The starting design was an 86-residue helical minibinder, set with its second and third helices against a largely helical surface of a sulfate transporter from Virgisporangium. The target sequence may represent just one domain of that protein.

Target sequence: MKALQSTVDGELTIVTVAAQNQRLQALLTGDAAVSVDLSGVTEVDTAGLQVLLLAVREAERVGVPLQFHSPSAPVRAVLDLTGLTDEVCSPEMSQA

Starting design: MSFREALEEYRDAALSLRRNGYSAEIAVLILFSGTHGYIKEALNDLLDAIEEAEENGDFEEAERKREELQDMLDATLEVLEEIQRA

Backbone model:
């Protein structure tokens, strides 16, 4: 069973958060591990951060391995300010 | 109205939407857009305050505000989880 590959591109803000949440949550309904590339995120606010955190919490609850990786500068800035980088982008023991 | 009181009010509204057949996506949108985006703006304002404190070198204040933000994020996430499960 191979890992699902997905991306988040563009804004991860209140304008897009409902659709982005729906997409992310749908990835977690199967059995496959999920890998999500964040390098295309151009803007993020706290609503967008909440969607990322919700995905992490739901993945843990249902037992789906989830990895967010390659955070763009806006994503890194928000994660650094909030102190939540490891909560969101904590890969399986950070091999890189 | 305090953040926690607003969050409780929007939680009740979002869960009511779920019980009436609306998707979790729509209920989540209502949570963040309610009363002109009050929840989102309160969280964003606190994020800005952390950045300002760090820029001013007041790292003790920045850490206090970071803890406050994390508490508010946790409370909001619990609501989001309820909405998803509904």
């Amino acid at each position: 069973m191979k890992a699902l590959q997905s991306t988040v591109d563009g804004e991860l803000t209140i304008v897009t958060v409902a659709a982005q949440n729906q997409r992310l949550q749908a990835l977690l309904t199967g059995d496959a591990a999920v890998s999500v590339d964040l390098s295309g995120v151009t803007e993020v606010d706290t609503a967008g951060l909440q969607v990322l955190l919700l995905a992490v919490r739901e993945a843990e609850r249902v037992g789906v391995p989830l990895q967010f990786h390659s955070p763009s500068a806006p994503v890194r800035a928000v994660l650094d300010l909030t102190g939540l980088t490891d909560e969101v982008c904590s890969p399986e023991m950070s091999q890189a | 109205m305090s953040f926690r009181e607003a969050l409780e009010e929007y939680r009740d509204a979002a869960l009511s939407l779920r019980r009436n057949g609306y998707s979790a996506e729509i209920a989540v949108l209502i949570l963040f857009s309610g009363t002109h985006g009050y929840i989102k703006e309160a969280l964003n304002d606190l994020l800005d305050a952390i950045e300002e404190a760090e820029e001013n070198g007041d790292f003790e204040e920045a850490e206090r505000k970071r803890e406050e933000l994390q508490d508010m994020l946790d409370a909001t996430l619990e609501v989001l989880e309820e909405i998803q499960r509904a």

From the binder's second helix, E25 lay against target A18 and Q22, F32 against I14, A47 and Q50, L43 against T46, and L47 against L81. From the third, R66 and Q70 hydrogen-bonded to the backbone of target L81 and T82, respectively. Binder residues from L73 to Q84 ran along target Q50, L53, L54 and R57, with D74 forming a salt bridge to R57. All structures and binding changes here were computed, the latter by a model scoring predicted interfaces, and none was measured.

Round 1 changed L to Q at position 77, on the binder's third helix, and predicted affinity was far lower. The leucine had rested against target Q50, L53, L54 and R57, whereas the glutamine variant could not be placed on the target with confidence. A polar amide is probably a poor partner for the target's adjacent leucines. The starting sequence remained the working design.

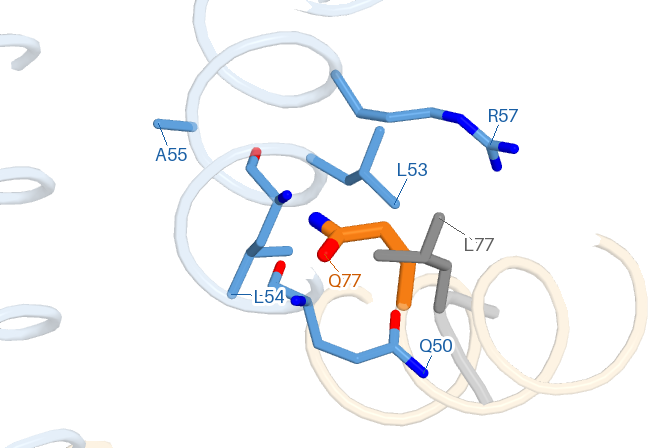
L to Q at position 77, overlaid on the earlier pose near target Q50, L53, L54 and R57, with the old side chain gray, the new one orange and target residues blue. In every panel, a dashed line is a polar contact in that particular model; some don't hold up in repeat predictions, and the text doesn't count them.

Round 2, K to H at position 40 on the second helix, was expected to enhance affinity greatly. The lysine had only grazed target T46, but the histidine settled against I14 and D45. Its compact ring may suit this partly nonpolar spot better than a long, flexible chain. Elsewhere, binder L29 met target A18 and binder E81 met L54, while binder L77 left Q50. This variant became the working design.

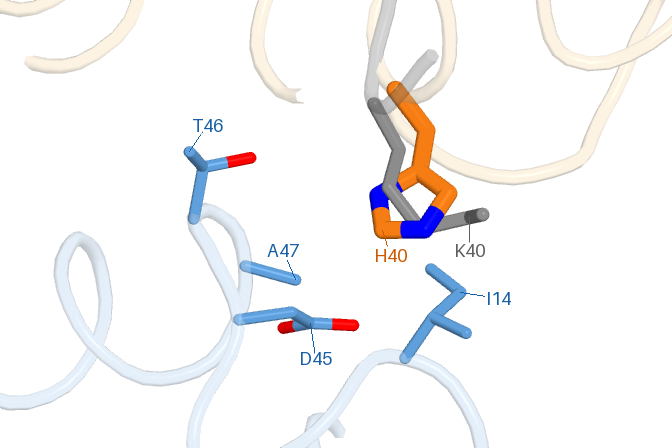
K to H at position 40, with target I14, D45, T46 and A47.

In round 3, L to R at position 43 gave what was expected to be a much weaker binder. The leucine, on the second helix, had leaned on target T46, and with arginine there was no reliable pose. A long, charged side chain may be hard to accommodate there, even with the acidic target D45 nearby. The leucine stayed.

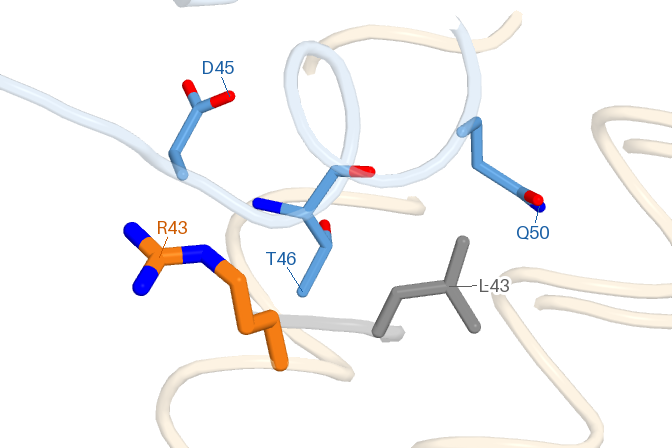
L to R at position 43, overlaid on the earlier pose beside target D45, T46 and Q50.

Round 4 tried R to L at position 66, which was far inferior by the score. From the third helix, the arginine had hydrogen-bonded to the backbone of target L81 and lain against T82. A leucine side chain cannot donate a hydrogen bond, which may be why the model found no convincing placement for the variant. It was dropped.

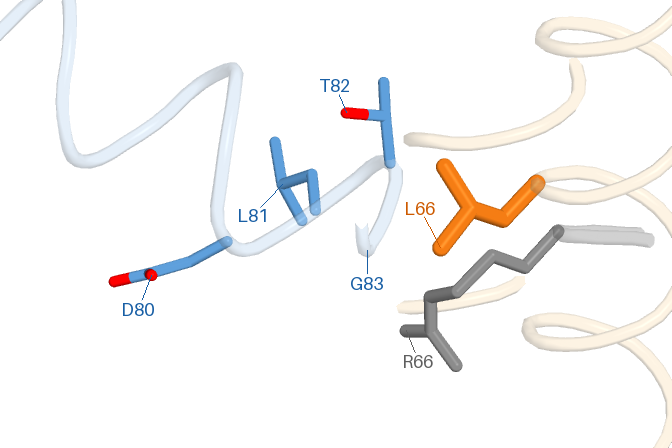
R to L at position 66, overlaid on the earlier pose beside target D80, L81, T82 and G83.

With L to R at position 77 in round 5, predicted affinity was much lower. Of the leucine's target partners, L53, L54 and R57, the arginine packed only against L53, and it brought a positive charge close to R57. Binder R85 also came away from target R61. Poorer nonpolar packing and charge repulsion probably both contributed, and the working design kept its leucine.

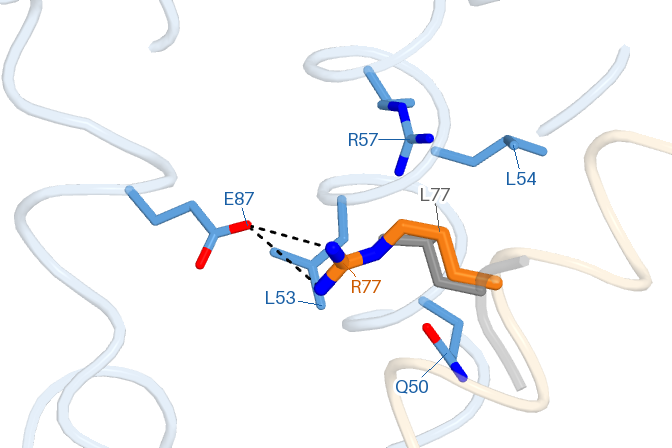
L to R at position 77, with target Q50, L53, L54 and R57.

Round 6 substituted R to I at position 66 and was expected to reduce affinity sharply. No dependable pose emerged to replace the one in which arginine bonded to the backbone of target L81 and touched T82. Leucine and isoleucine differ in shape but fared alike, suggesting that the site needs arginine's reach or its hydrogen-bonding tip. The arginine was retained.

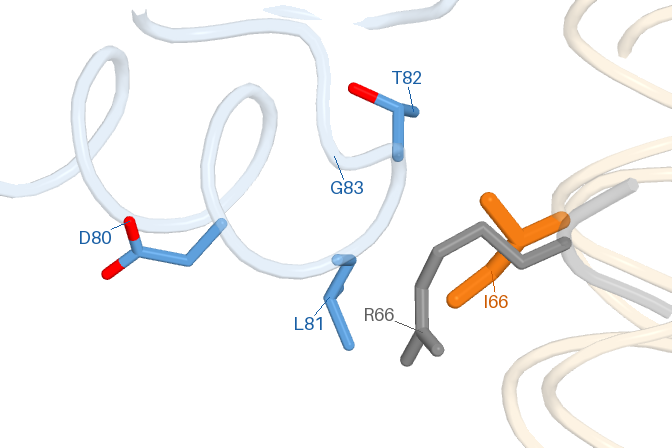
R to I at position 66, overlaid on the earlier pose near target L81, T82 and G83.

Round 7, R to Q at position 85, left predicted affinity about the same. The arginine, at the end of the third helix, had lain against target R61 despite their shared positive charge. Glutamine kept the contact without the like-charge pairing, but any repulsion at this edge of the interface apparently mattered little. The substitution was not adopted.

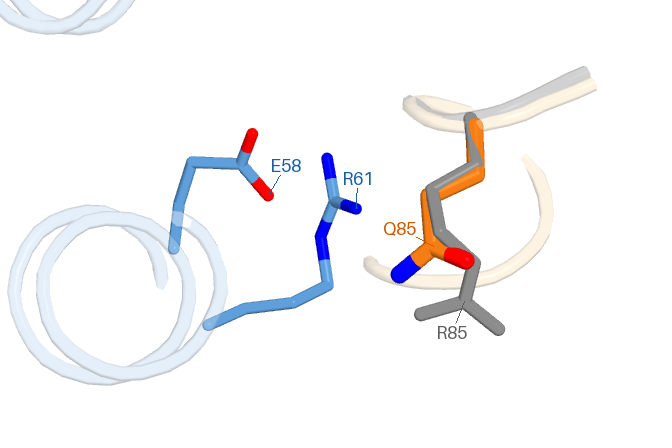
R to Q at position 85, with target E58 and R61.

In round 8, L to V at position 47 was inferior by the score. The leucine had reached from the second helix to target T46 and L81, while the shorter valine only brushed those residues and T82. Binder L69 gained contact with target T82, and binder L29 lost A18. Valine is also nonpolar, so insufficient reach was a likely cause. The working design was unchanged.

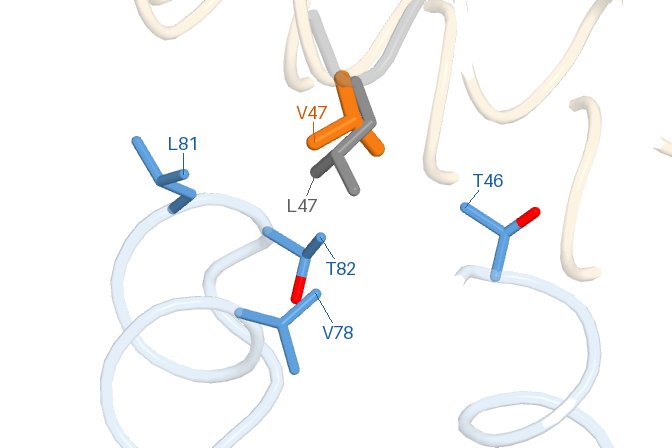
L to V at position 47, with target T46, V78, L81 and T82.

Round 9 made the substitution E to D at position 81, with essentially no change in predicted affinity. The glutamate, on the third helix, had touched target L54 and R57 and formed a salt bridge with R57. Aspartate kept that bridge but lost L54 and sat near the like-charged target E58, while binder E78 picked up a bridge to R57. Either acid seemed adequate, and glutamate stayed.

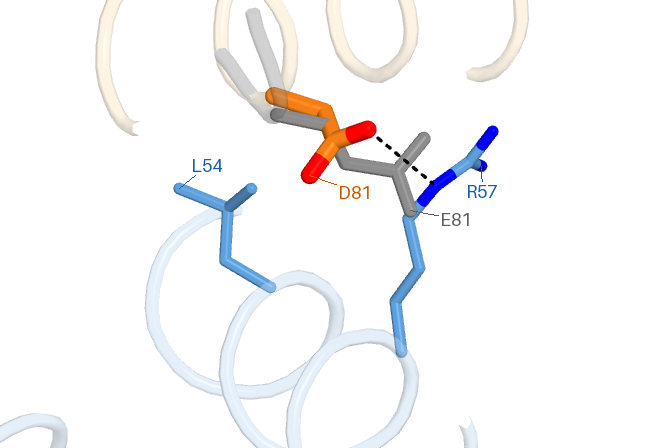
E to D at position 81, with target L54 and R57.

L to F at position 29, in round 10, was roughly equivalent by the score. The leucine had touched target A18 from the second helix, and the phenylalanine made no consistent contact with the target. The A18 contact therefore appeared to contribute little, and the larger ring found nothing new to rest on. It was not carried forward.

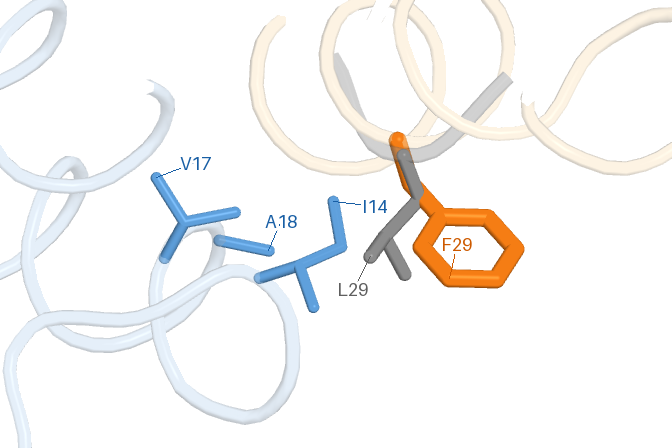
L to F at position 29, with target I14, V17 and A18.

Round 11 changed L to Q at position 73, and the variant was expected to be a far weaker binder. This third-helix leucine had packed against target Q50 and hydrogen-bonded to it through its own backbone. With glutamine, the binder's placement was uncertain. Since glutamine has the same backbone, the likelier problem was a polar side chain near target L49, L53 and L84. Leucine was kept.

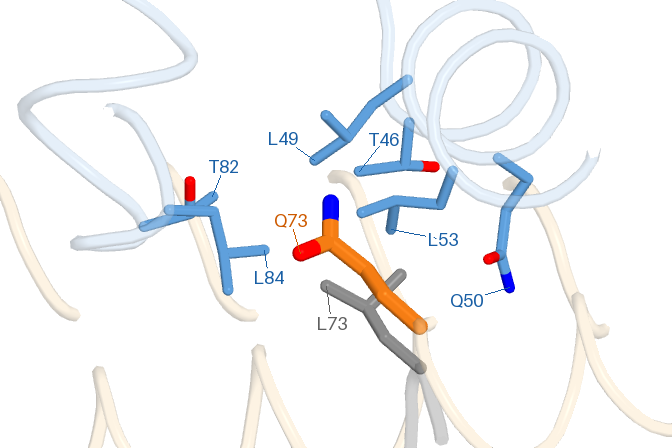
L to Q at position 73, overlaid on the earlier pose near target L49, Q50, L53 and L84.

Round 12, E to K at position 81, was expected to reduce affinity greatly. The glutamate's salt bridge to target R57 and its packing against L54 and R57 gave way to a positive charge close to R57. Taken with the tolerated aspartate, this suggested that charge mattered more here than side-chain length. The lysine was discarded.

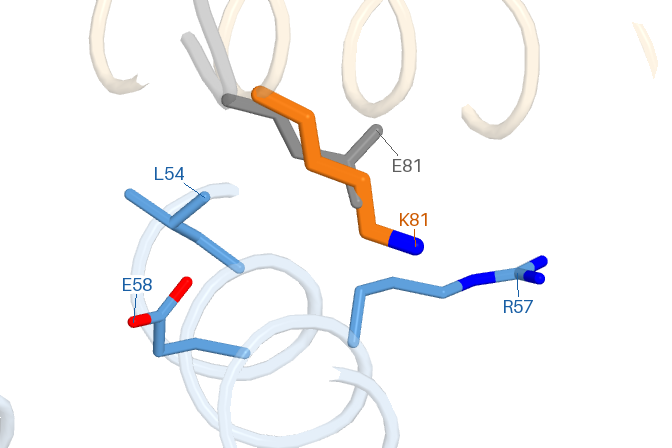
E to K at position 81, with target L54, R57 and E58.

After E to A at position 51 in round 13, predicted affinity was much as before. Both glutamate and alanine touched target L81 from the second helix. The contact probably needs only the base of the side chain, with the carboxylate adding little. The working design stayed as it was.

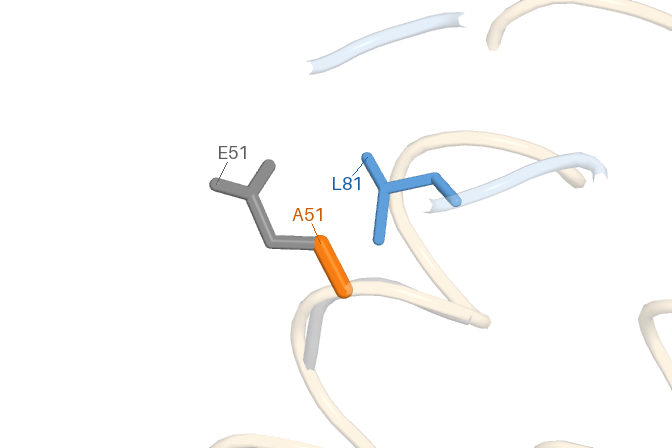
E to A at position 51, beside target L81.

Round 14 tried L to Y at position 73, which proved far inferior by the score. Tyrosine preserved the leucine's packing and backbone hydrogen bond with target Q50 and also reached T46, L49, L53 and L84, while binder L69 met target T82. These added contacts did not explain the result. The ring may have been too bulky, or its hydroxyl, like glutamine's amide, too polar for the site. It was not kept.

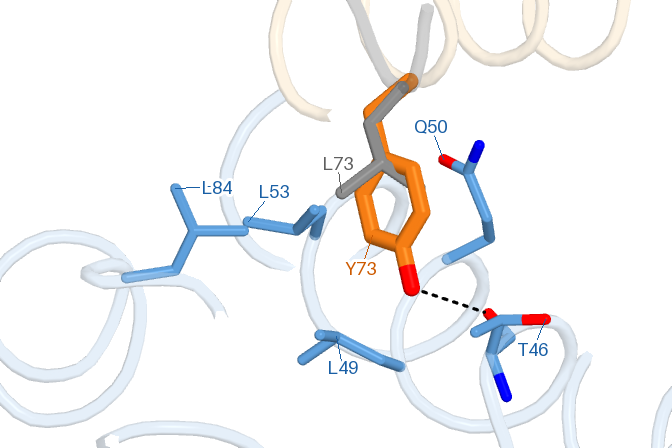
L to Y at position 73, with target T46, L49, Q50, L53 and L84.

In round 15, L to T at position 77 made predicted affinity far lower. Threonine still touched target R57 but gave up the leucine's contacts with L53 and L54. Binder L73 lost its hydrogen bond to target Q50, and binder Q84 lost N21 and Q25, although binder I50 gained L81. Like the glutamine and arginine results, this pointed to a need for nonpolar bulk against the target's leucines. Leucine remained.

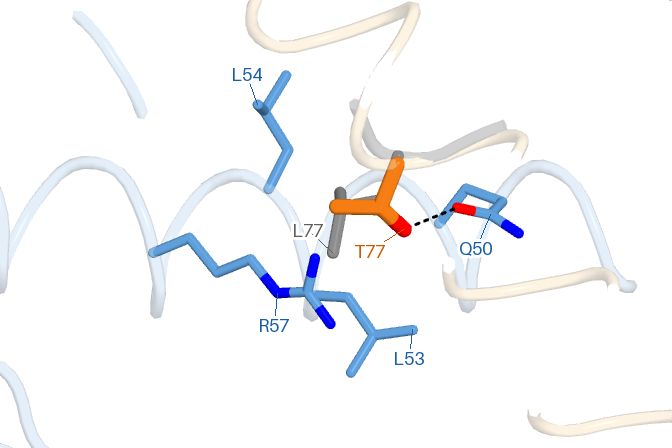
L to T at position 77, with target Q50, L53, L54 and R57.

Round 16, E to S at position 25, was expected to enhance affinity. In the working design, this second-helix glutamate had touched only target A18. Serine kept that contact, packed against Q22, and hydrogen-bonded to N21 and the backbone of Q22. A small hydroxyl side chain probably fits more closely against this target helix than a long acid. Binder R85 also moved away from the like-charged target R61. The serine was carried forward.

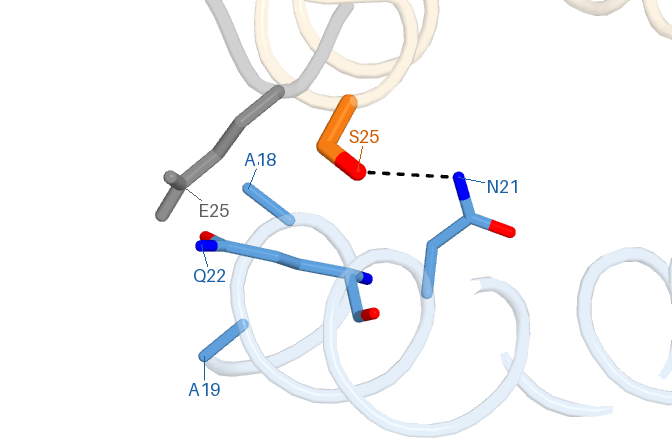
E to S at position 25, with target A18, A19, N21 and Q22.

The best design combined K to H at position 40 with E to S at position 25. It was expected to be a much stronger binder than the start, and its interface was predicted with confidence. In that model, binder H36 rather than H40 lay against target I14 and D45, so the benefit of H40 may have been partly indirect.

Final design: MSFREALEEYRDAALSLRRNGYSASIAVLILFSGTHGYIHEALNDLLDAIEEAEENGDFEEAERKREELQDMLDATLEVLEEIQRA

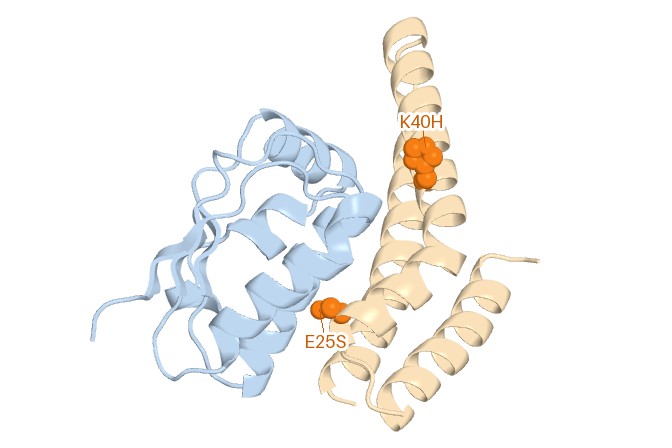
The whole final complex, with the target pale blue, the binder pale orange and the side chains that differ from the start as orange spheres.

Overall, the predictions favored leucine at binder positions 73 and 77, against target Q50, L53 and L54, and at 43 and 47, toward target T46 and L81. Around these, they favored arginine at 66 to bond to the target's L81 backbone, an acid at 81 to pair with target R57, histidine over lysine at 40, and a small hydrogen-bonding serine at 25 beside target N21 and Q22. Binder F32, Q70, T76, L80 and Q84 also held contacts but were never varied, while positions 29, 51 and 85 tolerated the substitutions tried. The changes to avoid, by these predictions, were polar or charged residues at 73 and 77, tyrosine at 73 despite its extra contacts, arginine at 43, a shorter side chain at 47, an aliphatic residue at 66, and a positive charge facing target R57.